Student: The target is a DUF4440 domain-containing protein from Gammaproteobacteria: MARVRRRAATAMAGAHMSAVLQPAHVEAAEARLWEALIQWQPQQLRALLSPALFLTDDDGRRQDASALLAGWNARHIRVVAIERQQTEQLACGAMVLVTGELRIHLDGGQGRQLHCMRLLRVWARCTGAPGVHLLSLCMLPATPRTH

The starting minibinder is: MKVDDMTDEELKEFGELKYQMHKNGISLKELKEKLKRLKNSDLKFESDEEALFYALIELIKARQ

Predicted complex (target, then binder):
């Protein structure tokens, strides 16, 4: 297995702030993500998602975000509202990890549904593109899992 | 770590670490505290991202 390992640039320690991803940039990107989902702005969504986006469900299985969104659109499923609770962030180099509980209100052919989940997101600065991109999203169970 | 160059296998490993973090009840607060201790230690990492993966693996091992 080949692992791409980024060597730190030999810039002055702590002085290369453009390489460090700031939490405020991530907060802005998260707000844009939720708004793009609610107002259904697929161009904005595409701009925020990394081409390498790794989306997993609560069982650790990979999901295809493009197929998910296309299925929602084809079934006329819309995000009506998103309520956020208990947000935590961890900034680490070019990445920021974000967790928190989300209440996501969907409206579709069989009425309005509420999905309560804890999402772990990883935002990253990508080479060759300005701003931050969603690199990874992991769906976490809203309740403790038993095995 | 250069995000644009990650393979599907590397993305799967990253996804599995995050899933294990959740399964083992590791909070971001705990991870943050572990990283802070590592930065104050004699251990040397080539990047903050390398320190992150080291801390995550150690916390997962400590839980199981």
């Amino acid at each position: 297995m080949a692992r791409v390992r980024r060597r730190a640039a030999t810039a002055m320690a702590g002085a290369h702030m453009s390489a460090v991803l700031q939490p405020a940039h991530v907060e802005a990107a998260e707000a844009r993500l939720w708004e793009a989902l609610i107002q259904w702005q697929p161009q904005q969504l595409r701009a925020l998602l990394s081409p390498a986006l790794f989306l997993t469900d609560d069982d650790g299985r990979r999901q295809d975000a493009s197929a998910l969104l296309a299925g929602w659109n084809a079934r006329h499923i819309r995000v009506v509202a998103i309520e956020r609770q208990q947000t935590e962030q961890l900034a680490c180099g070019a990445m920021v990890l974000v967790t928190g509980e989300l209440r996501i209100h969907l409206d579709g052919g069989q009425g309005r549904q509420l999905h309560c989940m804890r999402l772990l997101r990883v935002w990253a600065r990508c080479t060759g593109a300005p701003g931050v991109h969603l690199l990874s999203l992991c769906m976490l169970p809203a309740t403790p899992r038993t095995h | 770590m250069k995000v644009d160059d990650m393979t599907d296998e590397e993305l799967k490993e990253f996804g599995e670490l995050k899933y294990q973090m959740h399964k083992n009840g590791i909070s971001l607060k705990e991870l943050k505290e572990k990283l802070k201790r590592l930065k104050n230690s004699d251990l040397k990492f080539e990047s903050d991202e390398e320190a992150l993966f080291y801390a995550l693996i150690e916390l997962i091992k400590a839980r199981q």

All structures and binding outcomes here are computational predictions, and none comes from an experiment.

With binder mutations L11E and K12W, is binding tightened or loosened?

Tutor: Greatly loosened, the predictions say. L11 originally rests against target L135, and K12 against target F54. The variant has no reliable placement, but putting a charge beside hydrophobic L135 may be costly, as may tryptophan's bulk. The starting design remains the template, the best design so far, on which each step builds.

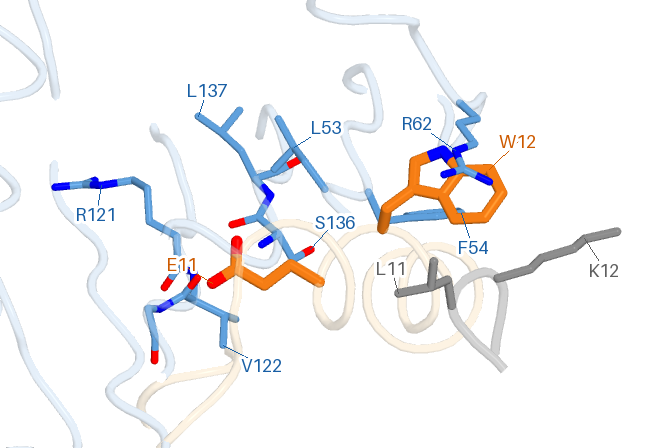
L11E and K12W near target F54 and R62, with old side chains gray, new ones orange and target residues blue. In every panel, a dashed line is a polar contact in that particular model; the description keeps to bonds found in a majority of the models.

Student: How does the F14W, L28P variant fare against the template?

Tutor: It is predicted to fare far worse. F14 touches target M95 and V122, while L28 nestles against target strand residues 88–90 and 97–99. The new contacts are uncertain. Proline probably distorts the binder's second helix, though tryptophan could also contribute.

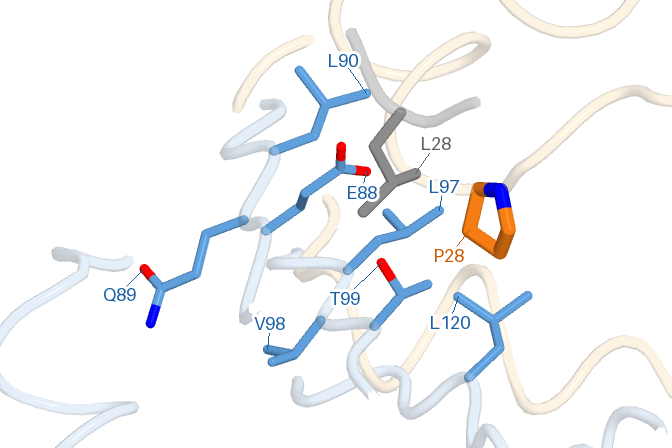
L28P beside target L90, L97 and T99.

Student: Do D4R and L52I disrupt association with the target?

Tutor: Yes, modelled association is severely disrupted. D4 grazes target T127, and L52, in the third helix, meets target C92. With no dependable pose afterward, charge reversal and isoleucine's branching near the helical backbone are both possible causes.

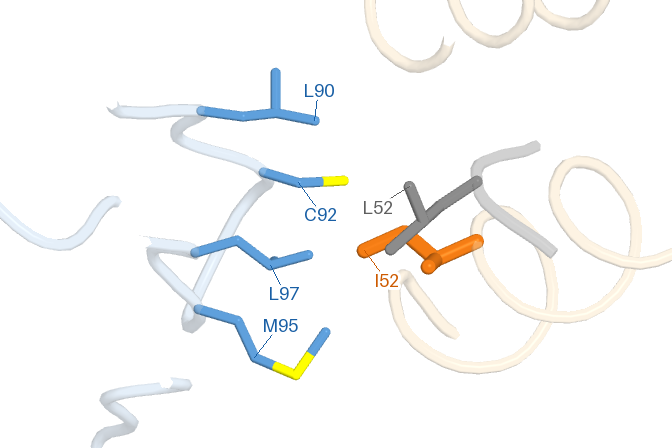
L52I near target C92 and M95.

Student: Is E13D tolerated without loss of affinity?

Tutor: No, predicted affinity falls. E13, in the first helix, lies against target M1, and the variant cannot be placed with confidence. Aspartate keeps the charge, so its shorter reach or weaker helix preference may be responsible.

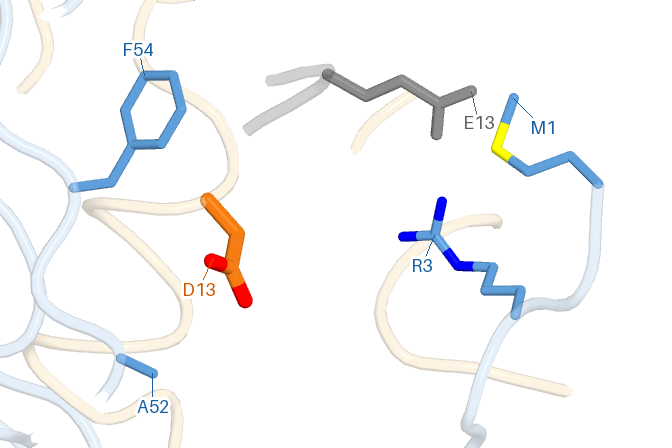
E13D with target M1 and R3.

Student: Does the Y19A variant lose affinity?

Tutor: Yes, a loss is expected. Y19 leans on target D59 and G60. Where alanine would sit is unclear, but its methyl group presumably cannot cover the surface that the ring does.

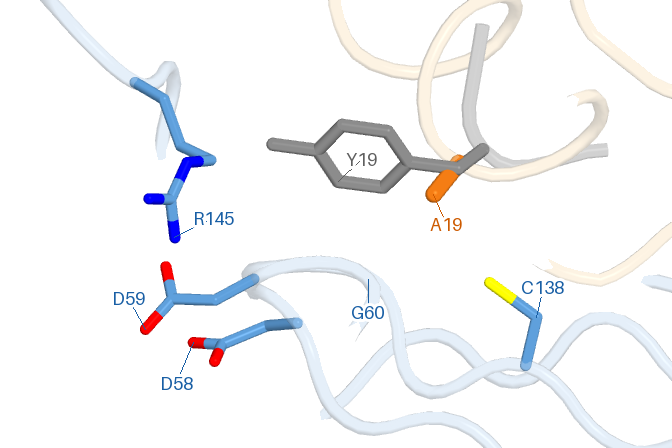
Y19A near target D59 and G60.

Student: With L31Y, is binding tightened or loosened?

Tutor: Much loosened, by the look of the prediction. L31, in the second helix, contacts target L90, and no convincing arrangement emerges with tyrosine. A larger ring with a polar tip may not fit where two leucines meet.

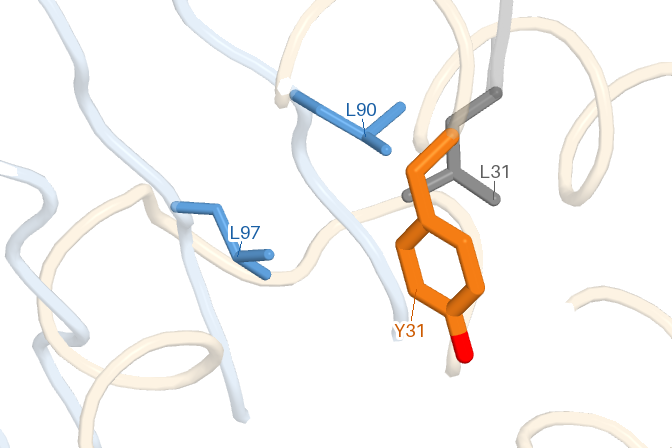
L31Y beside target L90 and L97.

Student: How does K12D with K32R compare with the template?

Tutor: It fares far better computationally and becomes the template. The binder shifts, and position 12 trades contact with target F54 for a salt bridge to target R62. R32 still lies against target L90 and adds a hydrogen bond to the backbone of target Q89. Both new polar interactions plausibly help, but this step cannot separate them.

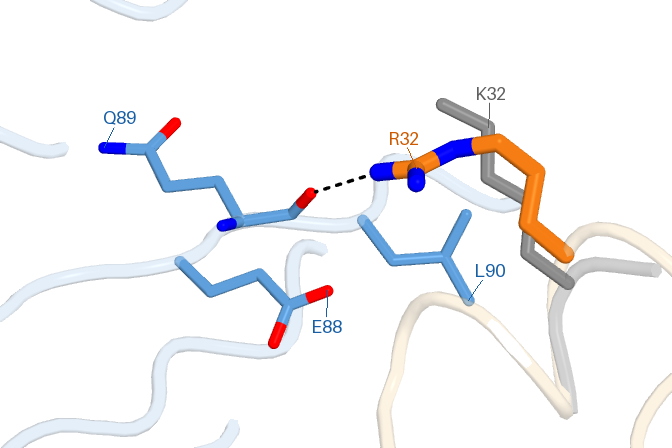
K32R with target E88, Q89 and L90.

Student: Do H22Y and R32Y disrupt association?

Tutor: Yes, predicted association suffers badly. H22 hydrogen-bonds to the backbone of target R118 and sits among target R118, L120, C138 and L140, while R32 bonds to target Q89. Neither tyrosine can be located reliably. They may be unable to reproduce those bonds, or may crowd their neighbours.

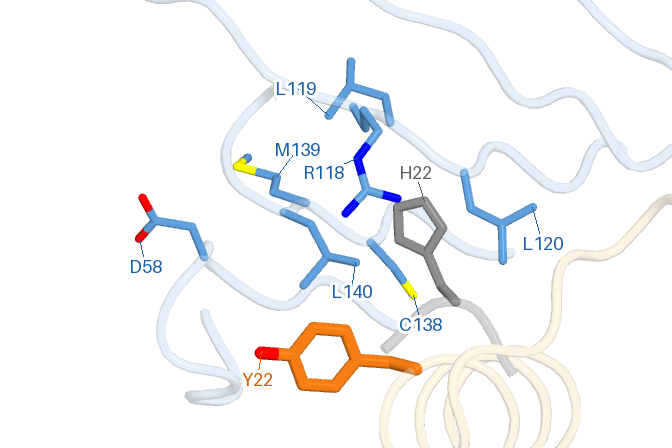
H22Y among target R118, L120, C138 and L140.

Student: Are K2T and V3L tolerated without loss of affinity?

Tutor: Yes, and computed affinity even improves, so both join the template. Position 2 has no lasting target contact before or after, and loop position 3 touches target M95 either way. The binder shifts, bringing its E16 against target F54. Leucine's longer reach might help, but the contacts do not settle the cause.

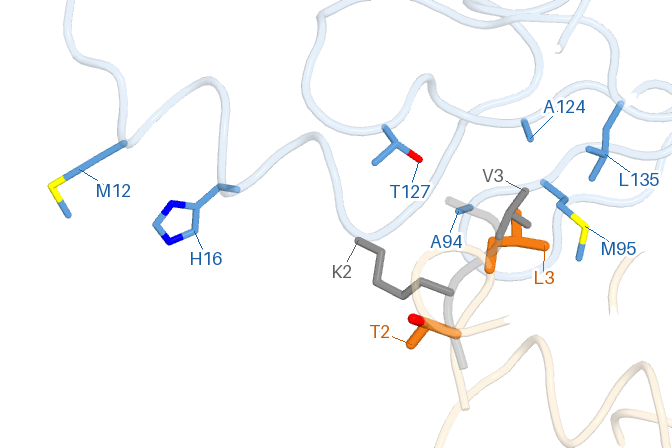
K2T and V3L with target A94, M95 and A124.

Student: Does the L3F, H22Q variant lose affinity?

Tutor: Yes, the predicted loss is large, with no trustworthy pose remaining. Phenylalanine may be too bulky where L3 meets target M95, or flexible glutamine may poorly replace histidine's ring against target R118 and L120.

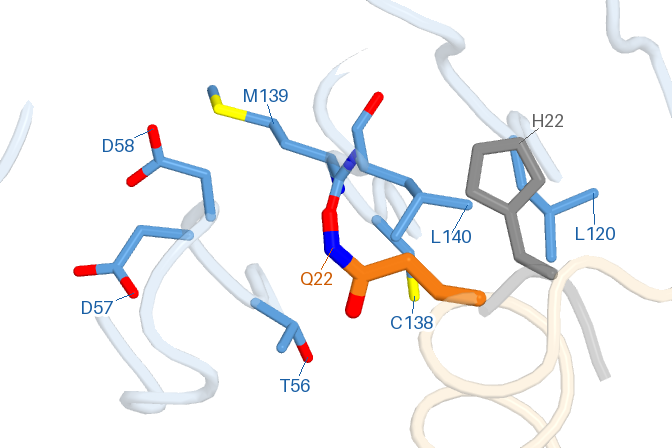
H22Q near target L120, C138 and L140.

Student: With K18R and E49F, is binding tightened or loosened?

Tutor: Sharply loosened, as modelled. R18 still touches target V122 but lacks lysine's hydrogen bond to target S136. F49 rests on target M95, giving up glutamate's bond to the backbone of target A94. The binder also moves, and its L3, D4 and E16 lose their respective interactions with target M95, T127 and F54. The added hydrophobic contact apparently cannot repay these losses.

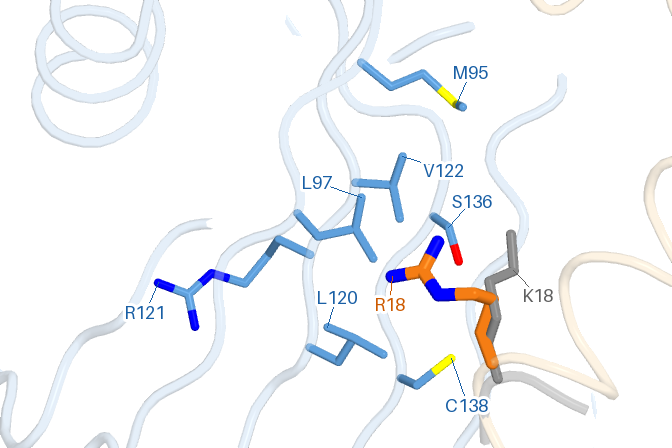
K18R with target V122 and S136.

Student: How does L35I with A51V fare against the template?

Tutor: Far worse, according to the predictions. L35 only brushes target L90 and C92, A51 has no persistent target contact, and the variant's position is unresolved, so contacts explain little. Both replacements branch near the backbone, which might unsettle the binder's helices.

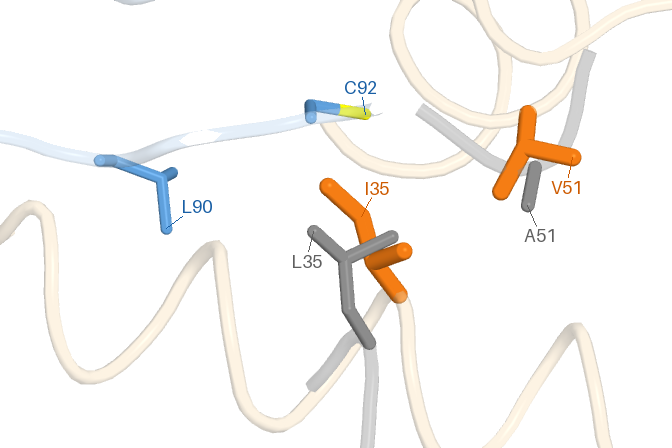
L35I and A51V with target L90 and C92.

Student: Does K18F disrupt association?

Tutor: No, predicted association is promoted, and the template takes on this mutation. F18 gives up the hydrogen bond to target S136, keeps target V122 and reaches target M95 and L97. As the binder resettles, its L11 gains contact with target L135 and its E16 loses its packing against target F54. The hydrophobic strand patch around V122 seems to suit an aromatic ring better than a charged side chain.

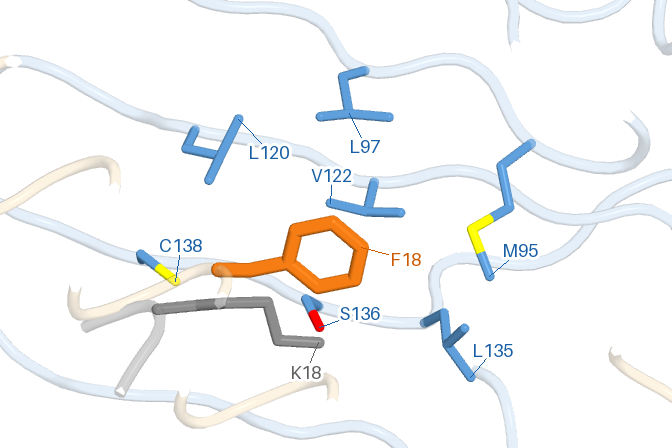
K18F among target M95, L97 and V122.

Student: Are E49N and F53Y tolerated without loss of affinity?

Tutor: No, computed affinity drops. N49 loses the bond to the backbone of target A94 and merely skims target M95, while position 53 makes no steady contact either way. The binder shifts, moving its L3 from target M95 to A124 and L135. Both steps that replace E49 lose its bond, suggesting it matters, though neither changes E49 alone.

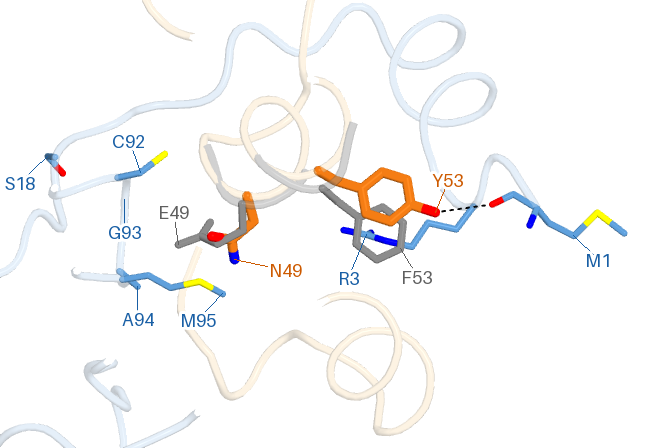
E49N and F53Y with target G93, A94 and M95.

Student: Does the H22I variant lose affinity?

Tutor: No, predicted affinity is roughly preserved, and the template keeps H22. Isoleucine loses the hydrogen bonds to target R118 and contact with target C138, yet still fits against target R118, L119, L120 and L140. Binder F18 also reaches target L120. Hydrophobic packing may make up for the missing bonds.

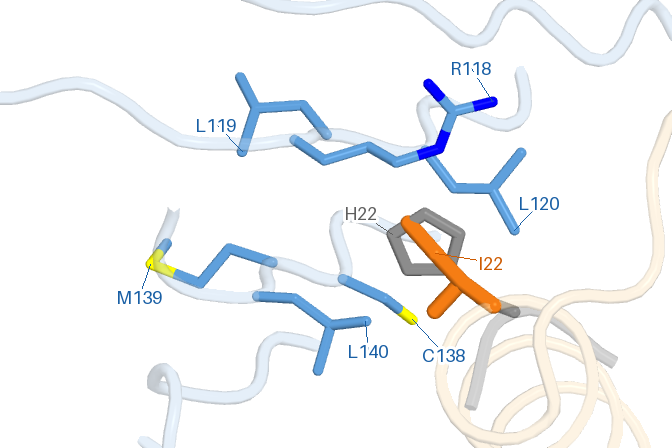
H22I beside target R118, L119, L120 and L140.

Student: With D5N and L11V, is binding tightened or loosened?

Tutor: Seemingly neither, in the model, so the template stands. Position 5 has no regular target partner in either form. The shorter V11 only grazes target L135, where leucine packs, and target A52. Binder L3 exchanges target M95 for A94, A124 and R125, while binder D4 and L28 lose packing against target T127 and V98, respectively. The gains and losses may cancel.

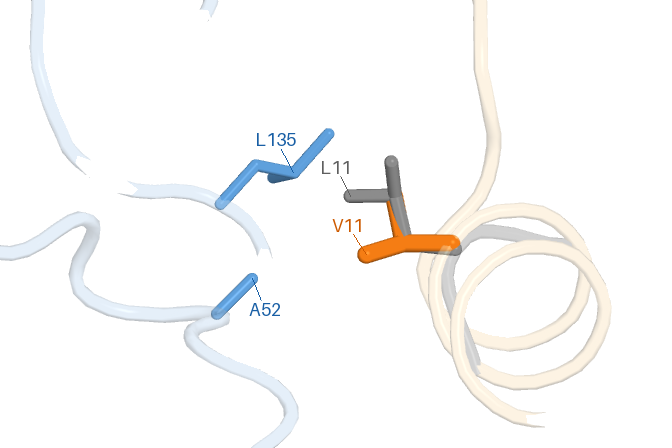
L11V with target A52 and L135.

Student: Briefly, how does E16F with D48H fare against the template?

Tutor: About equally in the predictions, and neither mutation is kept. F16 settles onto target F54, which glutamate hardly reaches. H48 touches target C92 and G93 just as aspartate does, and binder L52 gains target M95. The contacts do not explain why the extra packing brings no clear benefit.

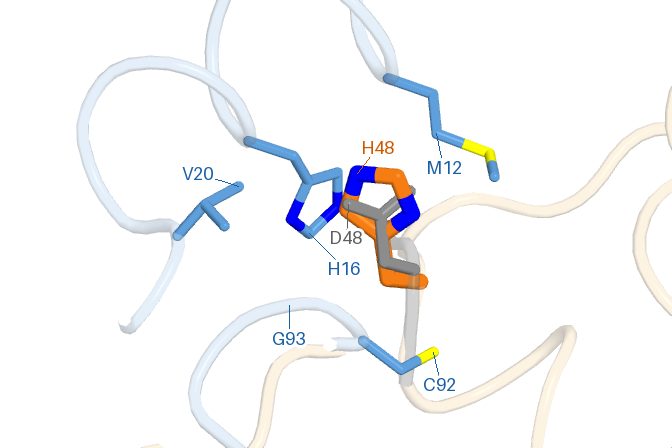
D48H beside target C92 and G93.

Student: Which design is best overall?

Tutor: The template carrying K2T, V3L, K12D, K18F and K32R, which is predicted to bind far better than the start, in a confidently modelled complex: MTLDDMTDEELDEFGELFYQMHKNGISLKELREKLKRLKNSDLKFESDEEALFYALIELIKARQ

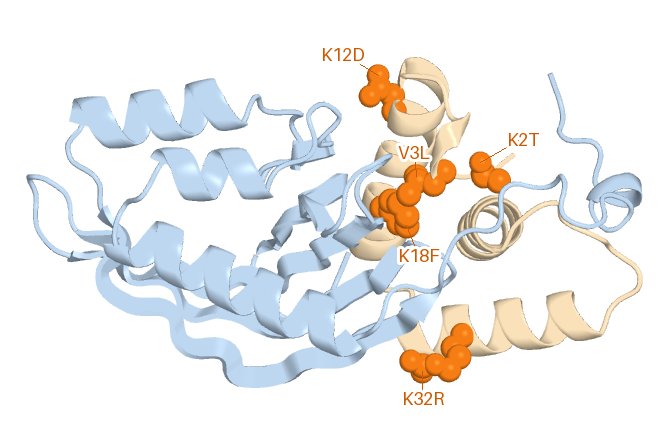
The whole final complex, with the target pale blue, the binder pale orange and side chains that differ from the start as orange spheres.

Student: What does this target want from a binder?

Tutor: The predictions favor hydrophobic coverage of its strands: binder F14 on target M95, F18 on target M95, L97 and V122, and leucines at 28 and 31 on target L90. They prefer tyrosine to alanine at binder position 19 and glutamate to aspartate at 13, while position 22 accepts histidine or isoleucine.

Around that core, they favor matched polar partners, although the evidence comes from paired mutations: aspartate at 12 for target R62, arginine at 32 for the backbone of target Q89, and glutamate at 49 for the backbone of target A94.

They disfavor tyrosine at 31 and, with blame less certain, proline at 28, a charge at 11, tyrosine or glutamine at 22, and backbone-adjacent branching at 35, 51 or 52. Extra contact alone does not guarantee better predicted binding.